# Designing a minibinder against a bacterial DUF2442 domain-containing protein

Target sequence: MMLPRINGVRHLHDYVLHLIFANGEEADLDLAGRVRGRGGVFKPLEDIAFFAQVAVDPEAHTLVWPNGVDLDPDGLYSEATGTPLPIPTV

Starting binder: MKKFFQNIDGVTMEVNAVKKDDGSVDMNVKIKQKNGEVVELDFNIKDEDDLREAYKILDGWPGLNVRAKVLREIFYYIVMIYHLVKSQ

Backbone model:
């Protein structure tokens, strides 16, 4: 089972994004915990001006930044709504 | 103890797993990234909530810098290994 994908994004302030999901739900999500202190390819995202350049990847329907960093849409929906992360069937 | 190896788009994952007397599964997960850096994580998994917690730990782990697709494959294999070892 997959959770709703991301249809839209707007940067609000700091590390806070407004997300629009495919099911019509909307939420504000603070991504500071996913970005700050993580290092590596996430380091540029700590700069708010770079963070604000986030977009929705038209093929993956999740958040992507200009350097190619992306985030898992199931994780984003789960964090935004409290919906439990789906466990893959094996 | 069971040992598992996977290669996901050039990222290698080694898992050593053992079923404990209480029915939980201990997993040692080593991930070698494309840049050669290795991260090592330890999990004790009793149920699906522990699997969800393992995902959250991986998604935010300092030094683990993989694309979301690779992260999902890593998680898929952790889930698969948990069920396989638990059923032993």
């Amino acid at each position: 089972m997959m959770l709703p994908r991301i249809n839209g994004v707007r940067h609000l302030h700091d590390y806070v994004l407004h997300l629009i999901f495919a099911n019509g739900e909307e939420a504000d999500l603070d991504l500071a915990g996913r970005v700050r202190g993580r290092g590596g390819v996430f380091k540029p995202l700590e700069d708010i001006a770079f963070f604000a350049q986030v977009a929705v990847d038209p093929e993956a329907h999740t958040l992507v930044w200009p350097n190619g960093v992306d985030l898992d849409p199931d994780g984003l929906y789960s964090e935004a709504t409290g919906t439990p992360l789906p466990i893959p069937t094996v | 103890m069971k040992k598992f190896f996977q290669n996901i788009d050039g990222v290698t994952m080694e898992v050593n797993a053992v079923k404990k007397d209480d029915g939980s599964v201990d997993m040692n997960v080593k991930i070698k990234q494309k840049n050669g850096e290795v991260v090592e994580l330890d999990f004790n998994i009793k149920d699906e909530d522990d699997l969800r917690e393992a995902y959250k730990i991986l998604d935010g782990w300092p030094g683990l810098n993989v694309r979301a697709k690779v992260l999902r494959e890593i998680f898929y294999y952790i889930v698969m290994i948990y069920h396989l070892v638990k059923s032993q």

Every structure and effect on binding here is a computational judgment of a predicted interface, not a measurement.

## Variant 1: D59E, A68M, F75G

Binder Asp59 salt-bridges target Arg34 and Arg38, Ala68 rests against target Asp70, Leu71 and Asp72, and Phe75 against target Leu85, Ile87 and Pro88. Are these replacements likely to harm binding?

Result: Yes, likely severely. No reliable pose emerges, and no single replacement can be blamed. The starting design remains the current lead.

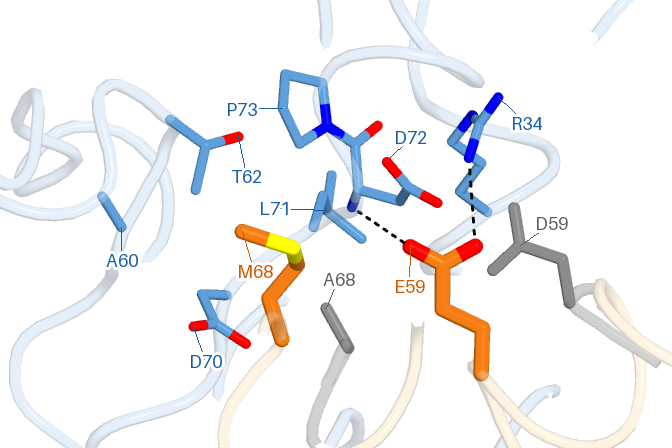
A68M and D59E near target Arg34, Asp70, Leu71 and Asp72, with old side chains gray, new ones orange and target residues blue. Throughout, dashed lines are the polar contacts of just the one model drawn; the description keeps to bonds found in a majority of the models.

## Variant 2: R72K

Binder Arg72, in the second helix, salt-bridges target Asp72 and Asp74. What is the expected binding outcome of R72K?

Result: Probably improved binding, making this the current lead. Lysine keeps the charge and the salt bridges. Binder Tyr55 gains target Gly75 while binder Phe75 loses target Pro88, which does not clearly explain the improvement.

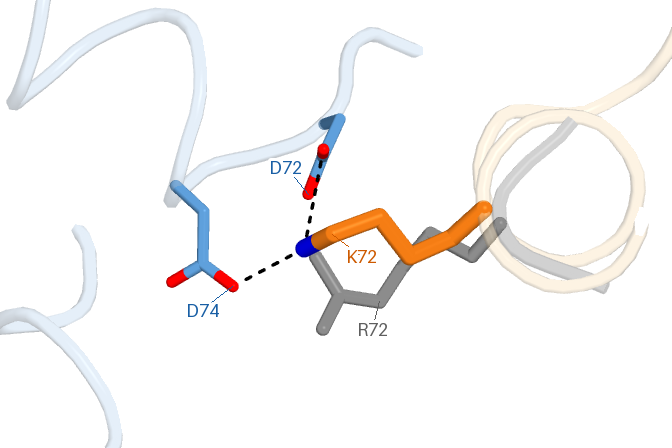
R72K beside target Asp72 and Asp74.

## Variant 3: L51Y

Binder Leu51, in the first helix, lies against target Ile87. On a budget limited to predicted improvements, does L51Y qualify?

Result: It doesn't; predicted binding falls sharply. Tyrosine still touches Ile87, but binder Glu48, Arg52 and Tyr55 each lose some packing, suggesting that the bulkier ring displaces its neighbors.

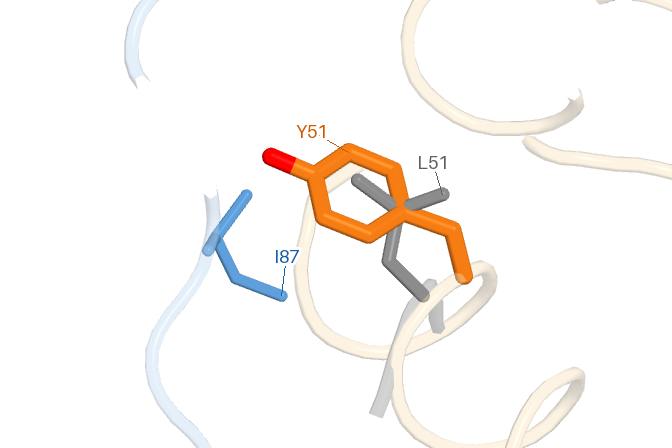
L51Y beside target Ile87.

## Variant 4: E48V

Binder Glu48, a turn earlier, also contacts target Ile87. If we introduce E48V, should we expect improvement?

Result: No, expect no meaningful change, so Glu48 stays. Valine makes the same contact, and its hydrophobicity apparently adds little.

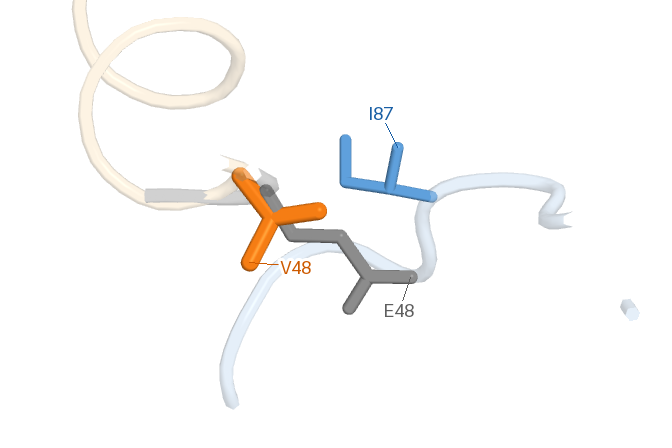
E48V beside target Ile87.

## Variant 5: E48G, D59E, N65Q

Binder Glu48 touches target Ile87, Asp59 salt-bridges target Arg34, and Asn65, in the loop between the helices, touches target Val41. Is predicted binding preserved with these replacements?

Result: No, it is reduced, and the current lead stands. Gly48 only grazes Ile87, Glu59 keeps the salt bridge, and Gln65 meets target Gly39 and Gly40 and hydrogen-bonds to Val41's backbone. Their individual effects cannot be separated.

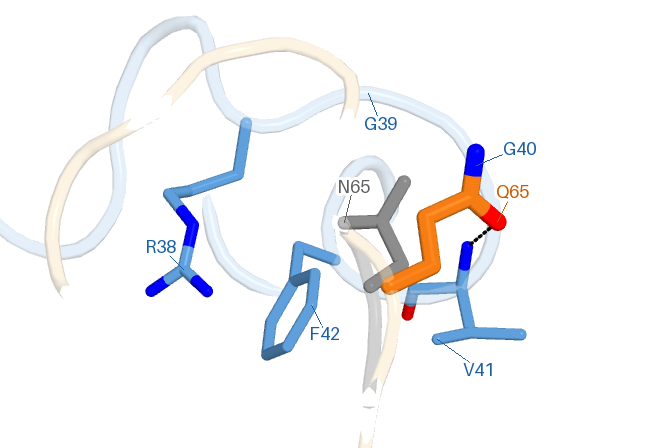
N65Q beside target Arg38 through Phe42.

## Variant 6: E48Q, D59I, K72R

Binder Glu48 contacts target Ile87, Asp59 pairs with target Arg34, and Lys72 with target Asp72 and Asp74. Is the binder predicted to bind better with these replacements?

Result: Yes, better, and all carry forward. Gln48 hardly reaches Ile87, and the restored Arg72 sits near target Arg5, a like charge, without salt bridges. Ile59 trades its salt bridge for packing on target Leu85, which binder Lys56 now also touches. This nonpolar contact may help, though its contribution is not isolated.

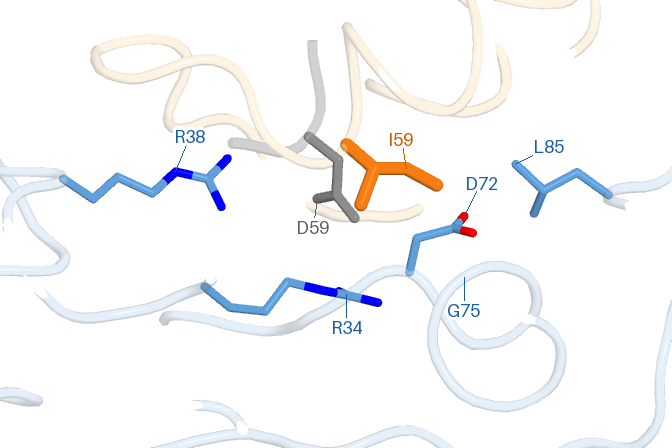
D59I among target Arg34, Arg38, Asp72, Gly75 and Leu85.

## Variant 7: N65Q

Binder Asn65 now rests on target Val41 and Phe42. Is N65Q alone likely to harm binding?

Result: No, it is likely beneficial, and this becomes the current lead. Gln65 hydrogen-bonds to the backbone of target Arg38, Gly39 and Val41, probably because its extra methylene brings the amide within reach. Binder Trp61 and Pro62 also engage target Arg38, and Tyr55 bonds to target Asp74. Variant 5's decline may therefore reflect the accompanying replacements or the different background.

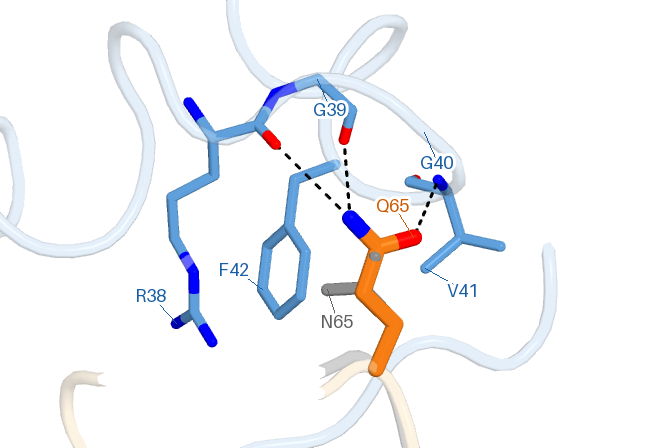
N65Q along the target loop from Arg38 to Phe42.

## Variant 8: R72I

In the current lead, binder Arg72 again salt-bridges target Asp72 and Asp74. What is the expected binding outcome of R72I?

Result: Probably greatly diminished binding. Isoleucine touches Asp72 but cannot form salt bridges, and the pose shifts. This acidic patch seems to prefer a long, positive side chain, whether lysine or arginine.

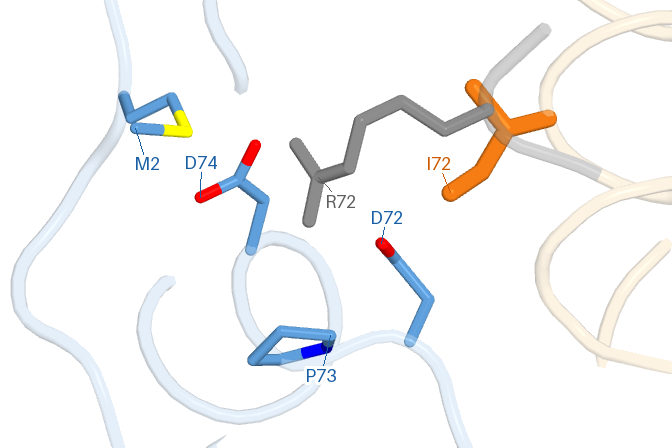
R72I near target Asp72, Pro73 and Asp74.

## Variant 9: L51Y, I59R, W61Y

Binder Leu51 touches target Ile87, Ile59 lies against target Asp72 and Leu85, and Trp61's backbone hydrogen-bonds to target Arg38. If only predicted improvements earn a place, does this combination qualify?

Result: It doesn't; predicted binding drops steeply, with no dependable pose. L51Y is already costly alone in an earlier background, so the other replacements' effects remain unclear.

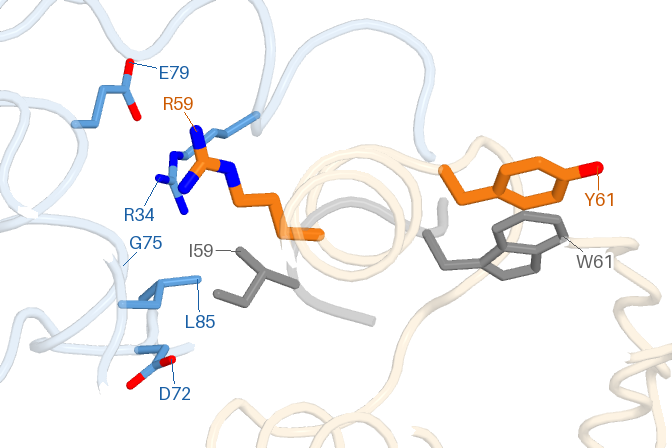
I59R and W61Y near target Arg34, Asp72, Glu79 and Leu85.

## Variant 10: R52F, Y55A, Q65N

Binder Arg52 lies along target Pro84, Leu85 and Ile87, Tyr55 hydrogen-bonds to target Asp72 and Asp74, and Gln65 to the target's Arg38–Val41 backbone. Should we expect these replacements to improve the binder?

Result: No, expect a large decline. The binder cannot be placed with confidence. Each replacement removes or shortens a hydrogen-bonding side chain, so the losses may compound.

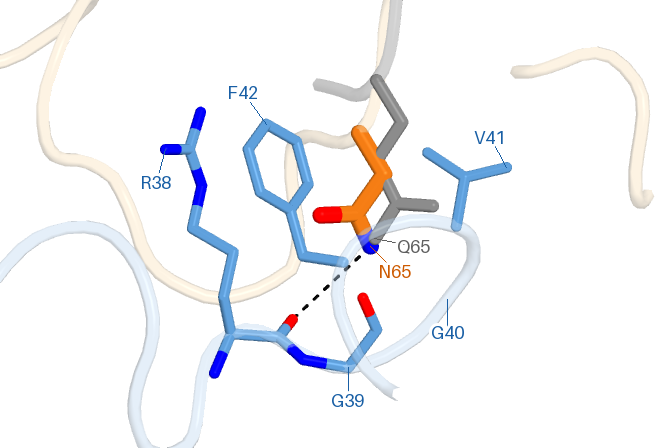
Q65N beside target Arg38 through Phe42.

## Variant 11: I59W

Binder Ile59, in the first helix, sits against target Asp72 and Leu85. Is predicted binding preserved with I59W?

Result: No, it is greatly reduced. Tryptophan instead contacts target Arg34, Gly75, Leu76 and Glu79, while binder Tyr55 loses its packing on target Asp72 and its bond to Asp74. The ring seems too large for isoleucine's niche.

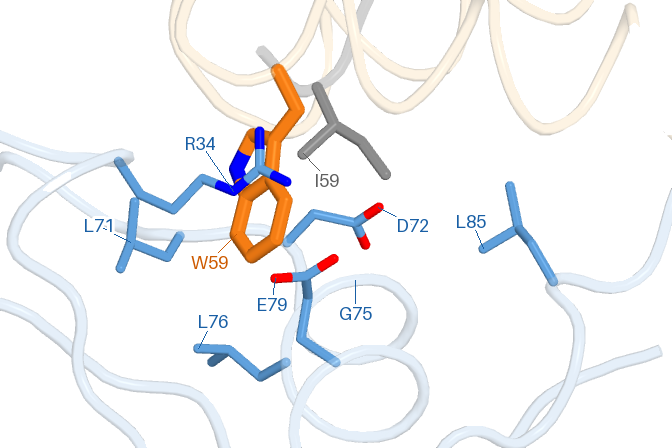
I59W among target Arg34, Asp72, Gly75, Leu76, Glu79 and Leu85.

## Variant 12: I59V

Binder Ile59 contacts target Asp72 and Leu85, and valine is one carbon smaller. Is predicted binding better with I59V?

Result: No, far worse. Valine touches target Arg34 and Arg38 instead, binder Lys56 leaves Leu85, and Tyr55 again loses its bond to target Asp74. Since tryptophan also fares poorly, fit probably matters more than hydrophobicity alone.

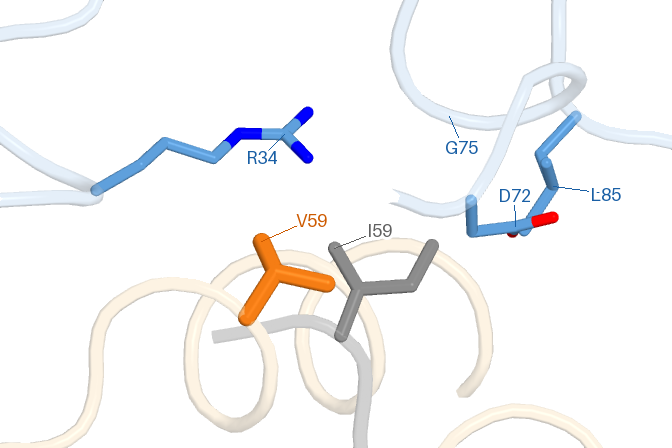
I59V among target Arg34, Asp72, Gly75 and Leu85.

## Variant 13: R52F, P62L, Q65M

Binder Arg52 hydrogen-bonds to target Leu85's backbone, Pro62 rests on target Arg38, and Gln65 bonds to the backbone around target Gly39. Are these replacements likely to harm binding?

Result: Yes, likely very harmful, leaving no trustworthy pose. Lost hydrogen bonds and a looser binder loop without proline are plausible causes, but neither is isolated.

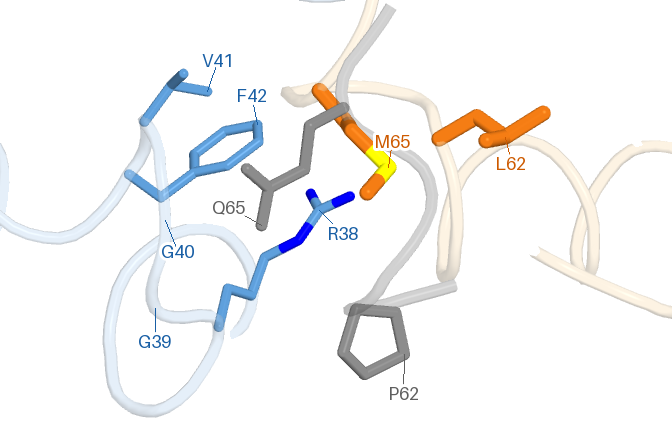
Q65M and P62L, laid onto the earlier design's pose, beside target Arg38 through Phe42.

## Variant 14: R52Q

Binder Arg52 spans target Pro84, Leu85 and Ile87 and bonds to Leu85's backbone. What is the expected binding outcome of R52Q?

Result: Probably much weaker binding. Glutamine keeps the hydrogen bond but misses Ile87, and more distant bonds from binder Tyr55 and Gln65 disappear. Arginine's length may help seat the whole binder.

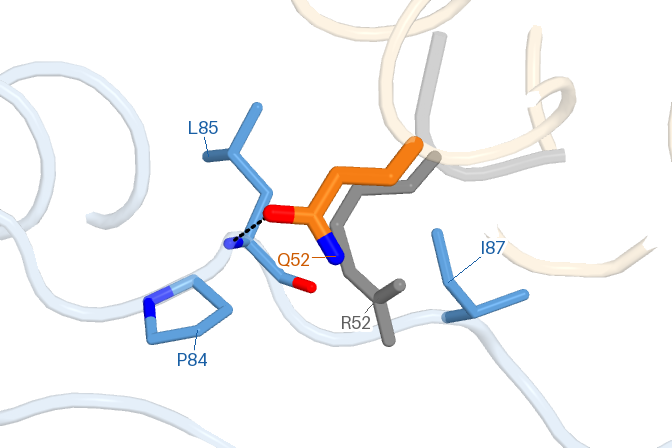
R52Q beside target Pro84, Leu85 and Ile87.

## Variant 15: W61F, L64F, A68L

Binder Trp61 and Leu64 hydrogen-bond through their backbones to target Arg38, as Ala68 does to target Asp70. With funds only for predicted improvements, does this variant qualify?

Result: It doesn't; predicted binding plunges, and no convincing pose is found. As in variant 1, a larger residue at binder position 68 may obstruct a close backbone approach, though it never changes alone.

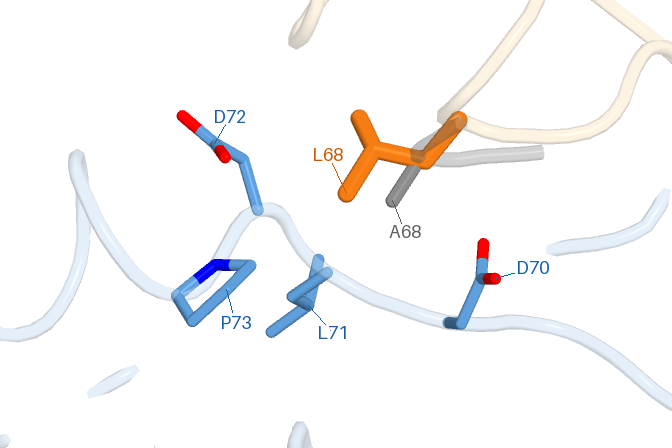
A68L near target Asp70, Leu71, Asp72 and Pro73.

## Variant 16: Q65L

Binder Gln65 bonds to the backbone of target Arg38, Gly39 and Val41 and touches target Phe42. If we introduce Q65L, should we expect improvement?

Result: No, expect a steep decline. Leucine keeps only the Phe42 contact, and binder Pro62 leaves Arg38. The target's loop backbone appears to need a polar partner.

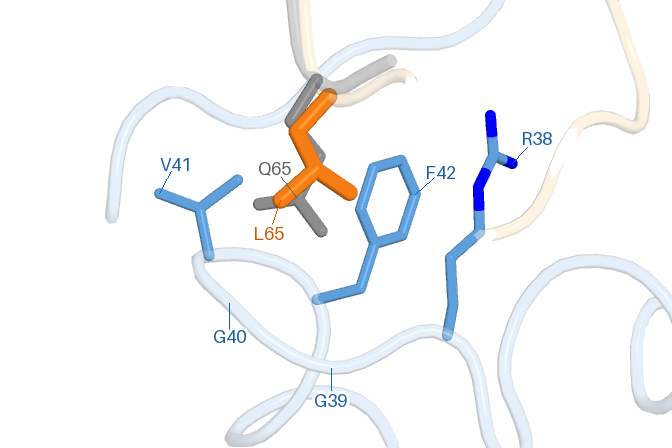
Q65L beside target Arg38 through Phe42.

## The final design

Variant 7 is the best overall, predicted to bind far better than the starting design through a confidently modelled interface. It carries E48Q, D59I and N65Q, with binder Arg72 restored.

Final sequence: MKKFFQNIDGVTMEVNAVKKDDGSVDMNVKIKQKNGEVVELDFNIKDQDDLREAYKILIGWPGLQVRAKVLREIFYYIVMIYHLVKSQ

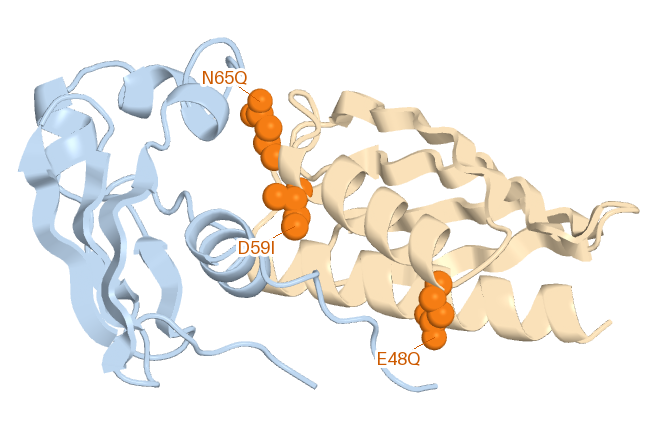
The final complex, with the target pale blue, the binder pale orange and side chains that differ from the start as orange spheres.

## What this target wants

The predictions favor glutamine at binder position 65, reaching the backbone of the target's Arg38–Val41 loop, and a positive side chain at binder position 72, facing target Asp72 and Asp74. Along target Pro84–Ile87, they favor the binder's Leu51, long Arg52 and closely fitting Ile59. Binder position 48 appears more tolerant.

Other modelled contacts are never tested singly. Binder Tyr55 bonds to target Asp72 and Asp74, Arg67 and the small Ala68 meet target Asp70, and Phe75, Tyr76, Val79 and His83 cover the target's largely nonpolar Ile87–Val90 tail.

In the binder, the predictions argue against tyrosine at 51, a shorter side chain at 52, tryptophan or valine at 59, and nonpolar replacements at 65 or 72.